The target is a helix-turn-helix protein from Anaerotruncus; the sequence used here may represent a single domain of it. Its binding site is a largely helical surface that combines aliphatic and aromatic side chains with several acidic ones.

Target sequence: MGLTKVSTFQDRLKTALGNMTATDLAKKIGLSKQAISTYMTGVRSPKQPVIAALASALNVNEAWLLGYDVSQERGNFDLYIASQDVPDYVKSTCKTDDDIKSLLQIFFSEDEINILFDYRELNKQGKEYIRQTMEMARAAYKKDHPISNVETG

The starting design is a 66-residue minibinder with three helices: SRAAELRSFADAREYIIDAARRLLEYRRRGDEEGYEEVLAEAREFRPGLSDERVRVFRRVLIALVL

All structures and outcomes below are model predictions, and experiments could give different results. Substitutions are always in the binder, and each round is compared with the reference, the best design up to that point.

## Round 1

The substitution p.Tyr35Asn replaces a helix 2 residue that lies against target Ser102 and hydrogen bonds to it and to Gln105. Predicted affinity decreases, so the starting design remains the reference. The variant cannot be placed confidently on the target. Asparagine can also form hydrogen bonds, but it is probably too short to reach the same partners.

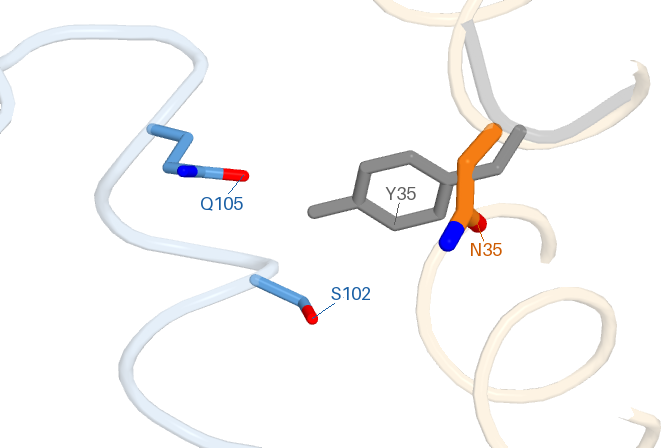
The p.Tyr35Asn variant is laid onto the earlier pose by target Ser102 and Gln105, with the old side chain gray, the new one orange and target residues blue. In every panel, a dashed line is a polar contact in that particular model; the discussion ignores those that don't recur across predictions.

## Round 2

This round combines p.Asp11Arg, p.Arg28Val, p.Arg53Met and p.Val60Gln. Arg28 forms a salt bridge with target Asp99 and a hydrogen bond to the Thr93 backbone, Val60 grazes target Ser83, and the other two have no stable contacts.

Together they are predicted to be harmless, and the reference stands. Val28 loses the arginine's contacts, Gln60 brushes target Val86, and binder Leu24 reaches target Thr93 in a shifted pose. The Arg28 contacts may be dispensable, or other changes may offset their loss.

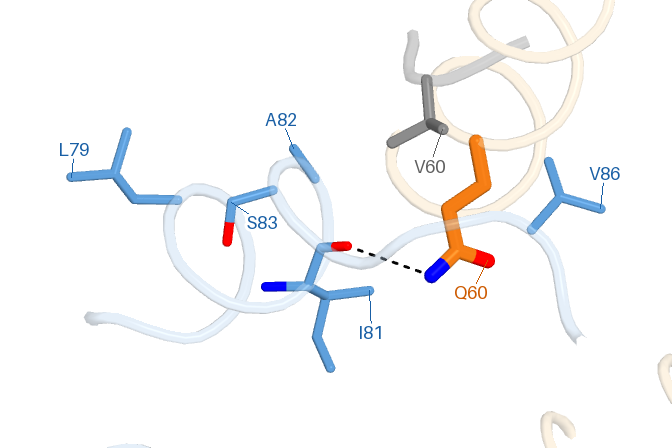
The p.Val60Gln substitution is shown with target Leu79, Ile81, Ala82, Ser83 and Val86.

## Round 3

In helix 3, p.Arg58Gln replaces a residue that rests on target Phe107 and Phe108, hydrogen bonds to the Phe107 backbone and pairs with Glu112. Predicted affinity is essentially unchanged, and the reference is kept. Gln58 retains only the packing against Phe107, while binder Phe57 and Val60 reach target Val90. This new hydrophobic contact may compensate for the lost polar ones.

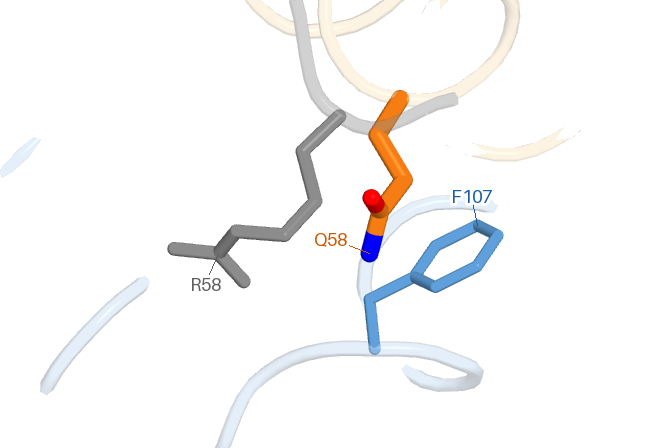
The p.Arg58Gln substitution is shown by target Phe107, with the old binder laid onto the new pose.

## Round 4

The substitution p.Arg46Asp reverses the charge of a loop residue that contacts target Phe107 and hydrogen bonds to the backbone of Ile106 and Phe107. The variant performs like the reference in silico and is not adopted. Asp46 has no lasting contact, and binder Arg58 loses its hydrogen bond and salt bridge. Binder Leu24 and Leu61 gain target Thr93 and Val90, respectively, again suggesting that packing can make up for polar contacts here.

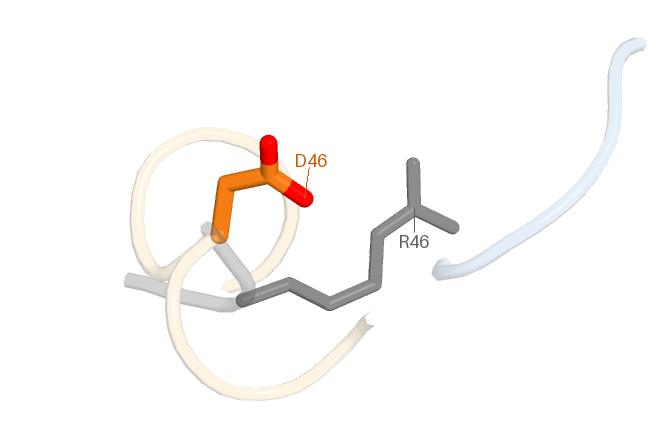
The p.Arg46Asp substitution is shown with the old binder laid onto the new pose and no target residue close enough to draw.

## Round 5

In helix 2, p.Leu39Phe replaces a leucine nestled against target Gln105 and Ile106. It is predicted to weaken binding greatly and is discarded. No reliable pose emerges. A rigid aromatic ring probably does not fit the space that leucine occupies.

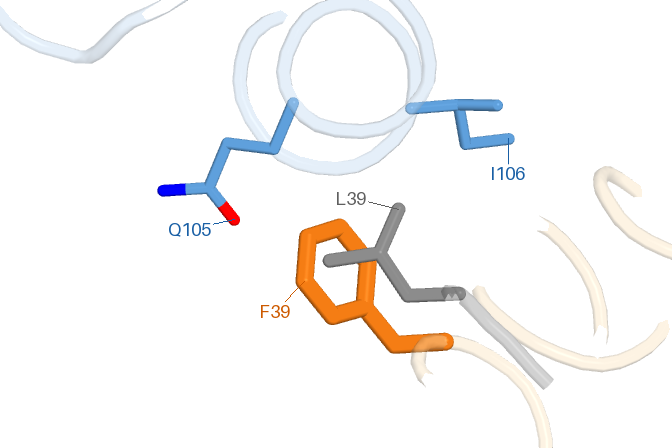
The p.Leu39Phe substitution is shown with target Gln105 and Ile106.

## Round 6

The substitution p.Ala20Met lengthens a helix 1 side chain that contacts target Tyr89 and Leu103. Predicted affinity increases, and this variant becomes the reference. Met20 lies against Leu103; as the pose adjusts, binder Leu24 reaches target Thr93 and binder Glu52 pairs with target Arg74. Flexible, nonpolar methionine plausibly fills this hydrophobic region better than alanine.

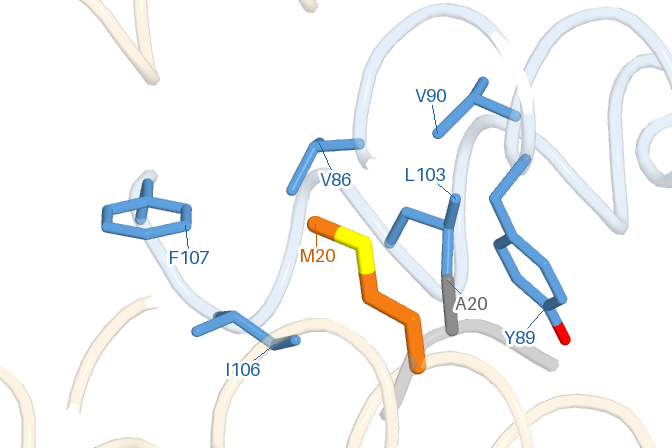
The p.Ala20Met substitution is shown with target Val86, Tyr89, Val90, Leu103, Ile106 and Phe107.

## Round 7

This round combines p.Ser8Thr, p.Glu14Arg, p.Arg53Ser and p.Val56Ile. In the reference, Ser8 grazes target Gln48 and Arg53 forms a salt bridge with target Glu62, while Glu14 and Val56 have no stable partners.

The set is predicted to be helpful, and all four are carried forward. None of the new residues holds a consistent contact in this pose, although binder Leu64 gains target Ile100 and binder Arg13 loses its salt bridge to target Asp85. The contacts do not explain the gain, and no single substitution can be credited.

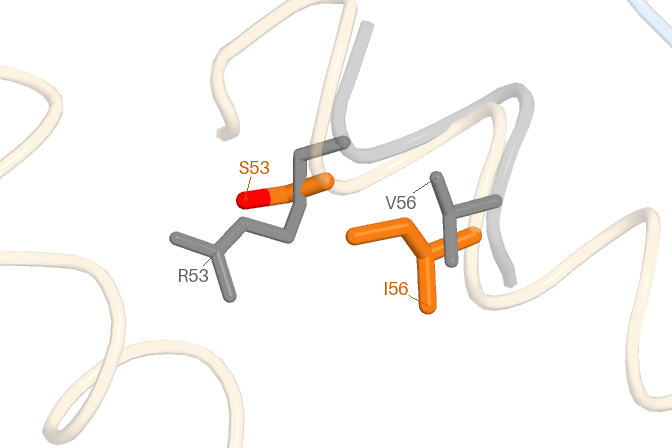
The p.Val56Ile and p.Arg53Ser substitutions are shown with the old binder laid onto the new pose and no target residue close enough to draw.

## Round 8

In helix 1, p.Ile17Val shortens a residue that rests on target Tyr89. The change is predicted to be harmless, and the reference stays. Val17 keeps Tyr89 and adds target Phe77 and Val86 as the pose moves. Either branched hydrophobic residue appears to suit this position.

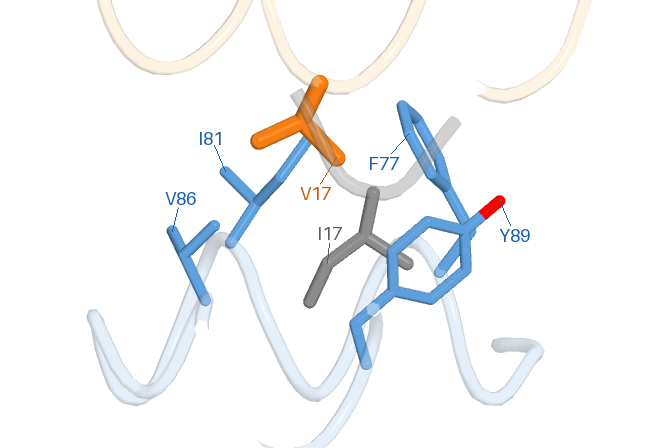
The p.Ile17Val substitution is shown with target Phe77, Ile81, Val86 and Tyr89.

## Round 9

The substitution p.Val54Ile enlarges a helix 3 residue in marginal contact with target Phe107. Predicted affinity holds about level, so it is not retained. Ile54 has no persistent partner, consistent with a peripheral position.

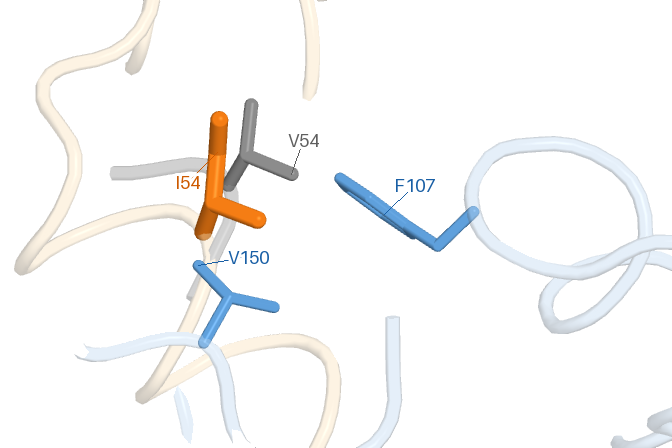
The p.Val54Ile substitution is shown with target Phe107 and Val150.

## Round 10

In helix 3, p.Ile62Leu changes the branching of a residue set against target Phe108 and Leu116. The variant underperforms in silico and is dropped. Leu62 touches the same partners, so the contacts alone do not explain the loss; isoleucine's shape may simply fit them better.

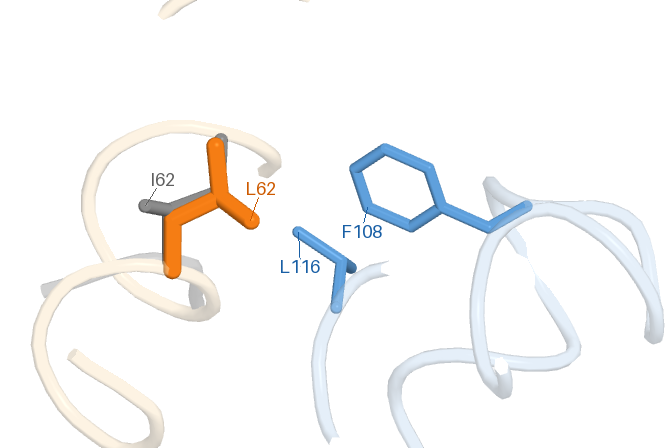
The p.Ile62Leu substitution is shown by target Phe108 and Leu116, with the old binder laid onto the new pose.

## Round 11

This round combines p.Ala10Glu, p.Asp11Glu, p.Arg13Ala and p.Glu52Lys. In the current pose Arg13 only brushes target Asp85, and the others make no regular contact. The set has no clear effect on predicted affinity and is not kept. None of the replacements engages the target, so little seems to be lost or gained in this pose.

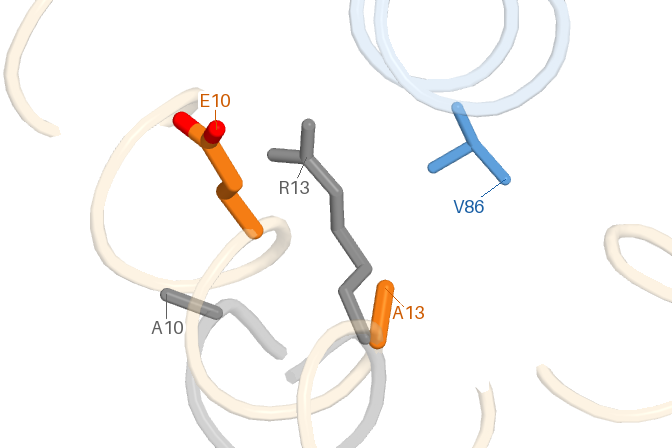
The p.Arg13Ala and p.Ala10Glu substitutions are shown by target Val86, with the old binder laid onto the new pose.

## Round 12

The substitutions are p.Glu44Phe, p.Leu61Met, p.Leu64Tyr and p.Leu66Asn. Glu44 has no stable contact. Leu61 rests on target Leu103, Leu104 and Phe107, Leu64 on target Val90 and Ile100, and Leu66 on target Tyr119 and Arg120.

The combination is predicted to be very harmful and is rejected. The model finds no dependable pose. Altering the size, shape or polarity of these leucines probably disrupts the hydrophobic face of helix 3, but the individual effects cannot be separated.

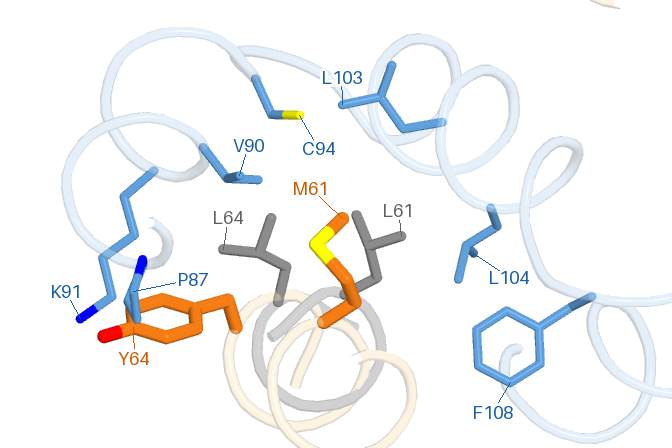
The p.Leu61Met and p.Leu64Tyr substitutions are laid onto the earlier pose by target Pro87, Val90, Lys91, Cys94, Leu103, Leu104 and Phe108.

## Round 13

In helix 3, p.Phe57Tyr adds a hydroxyl to a ring that contacts target Val86 and Phe107. It is predicted to strengthen binding and gives the new reference. Tyr57 keeps both partners, and binder Met20 gains target Val90. No hydrogen bond from the hydroxyl to the target appears, so the benefit may come from the adjusted pose.

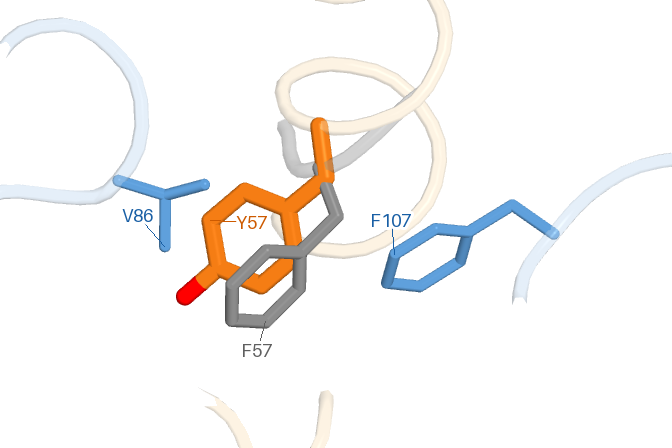
The p.Phe57Tyr substitution is shown by target Val86 and Phe107, with the old binder laid onto the new pose.

## Round 14

The substitution p.Arg13Tyr replaces a helix 1 residue that now forms a salt bridge with target Glu62 and hydrogen bonds to the backbone of Ala82 and Gln84. Predicted affinity falls, and the reference is retained. Tyr13 only skims Ala82, and binder Met20 loses target Val90. Losing the polar network probably accounts for the decrease. Alanine was tolerated in round 11, but that reference lacked the network.

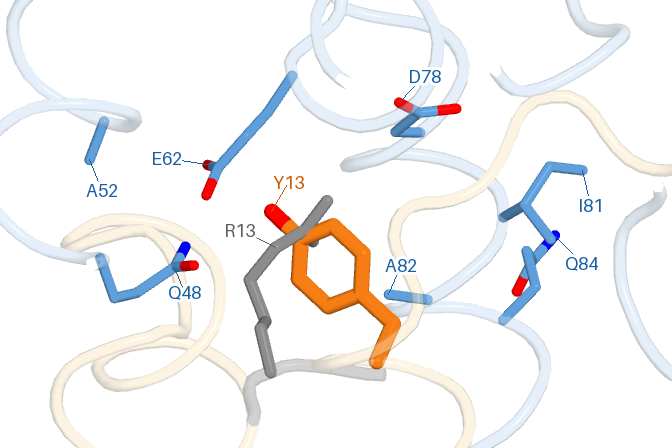
The p.Arg13Tyr substitution is shown with target Gln48, Ala52, Glu62, Asp78, Ile81, Ala82 and Gln84.

## Round 15

This round combines p.Leu6Phe, p.Arg7Thr, p.Arg27Glu and p.Ser53Thr. Only Arg27 has stable contacts: it lies against target Asp98, pairs with Asp99 and hydrogen bonds to Ser102.

The set is predicted to weaken binding and is set aside. Glu27 brings a negative charge close to target Asp99, Thr53 meets target Leu79, and binder Met20 and Leu64 lose some packing. Charge repulsion is a likely contributor, although it is not tested alone.

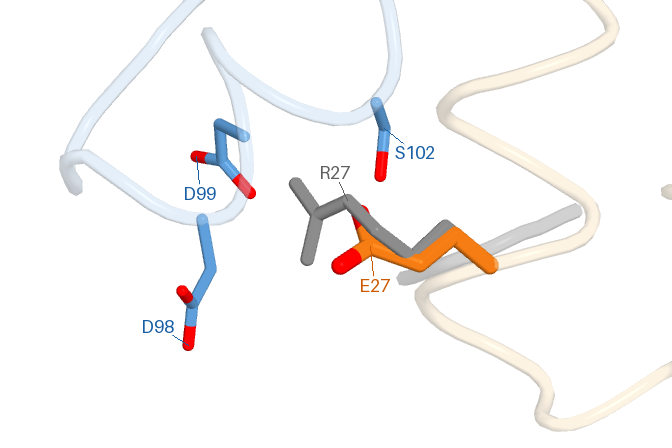
The p.Arg27Glu substitution is shown by target Asp98, Asp99 and Ser102, with the old binder laid onto the new pose.

## Round 16

The substitutions are p.Phe9Leu, p.Arg21Pro, p.Arg27Asn and p.Arg43Lys. Phe9 and Arg21 lightly touch target Gln48 and Tyr89, respectively. Arg27 engages target Asp98, Asp99 and Ser102, while Arg43 contacts target Ile106 and hydrogen bonds to the Gln105 backbone.

The variant underperforms by a wide margin in silico and is not carried forward. Leu9 has no stable contact, and Pro21, Asn27 and Lys43 only graze the former partners. Binder Tyr35 also loses its hydrogen bond to target Ser102. Lost arginine contacts and a proline that may distort helix 1 could both contribute.

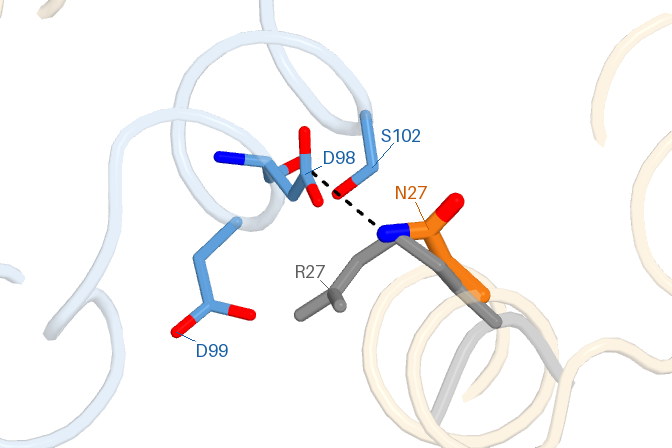
The p.Arg27Asn substitution is shown by target Asp98, Asp99 and Ser102, with the old binder laid onto the new pose.

## Round 17

In helix 1, p.Arg14Gln neutralizes a residue that, in the current reference, forms a salt bridge with target Asp78 and rests on Ile81. This is predicted to be harmful, and Arg14 is kept. Gln14 makes only glancing contact with target Glu62 and Ala63. A long, positive side chain appears to suit this acidic patch.

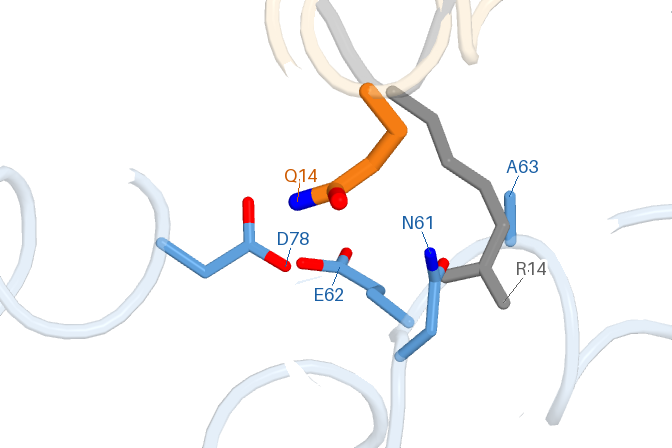
The p.Arg14Gln substitution is shown by target Asn61, Glu62, Ala63 and Asp78, with the old binder laid onto the new pose.

## Final design

The best design overall is the round 13 variant, carrying p.Ser8Thr, p.Glu14Arg, p.Ala20Met, p.Arg53Ser, p.Val56Ile and p.Phe57Tyr. It far outperforms the starting design in silico, and its interface is predicted with confidence.

Final sequence: SRAAELRTFADARRYIIDAMRRLLEYRRRGDEEGYEEVLAEAREFRPGLSDESVRIYRRVLIALVL

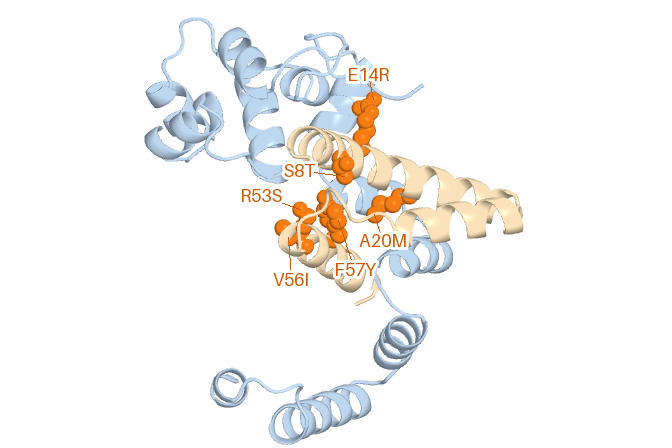
The final complex is shown with the target pale blue, the binder pale orange and side chains that differ from the start as orange spheres.

## What the target favors

The predictions favor a closely fitted hydrophobic center. Binder Met20 and Leu61 cover target Val90, Leu103 and Phe107, with Tyr57 beside them on target Val86 and Phe107. Binder Ile62 and Leu64 through Leu66 extend this nonpolar face. In helix 2, the preferred residues are Leu39 against target Ile106 and Tyr35, which reaches target Ser102 and Gln105.

Around this center, the models favor arginines facing acidic target residues: binder Arg13 at Glu62, Arg14 at Asp78 and, on evidence from combined substitutions only, Arg27 at Asp99. Binder positions 17, 46, 54 and 58 tolerate the replacements tried.

The predictions argue against a short side chain at binder position 35, an aromatic ring at 39, leucine at 62 and removal of engaged arginines at 13 and 14. Less directly, they disfavor an acidic residue at 27, proline within helix 1 and replacing several of the C-terminal leucines at once.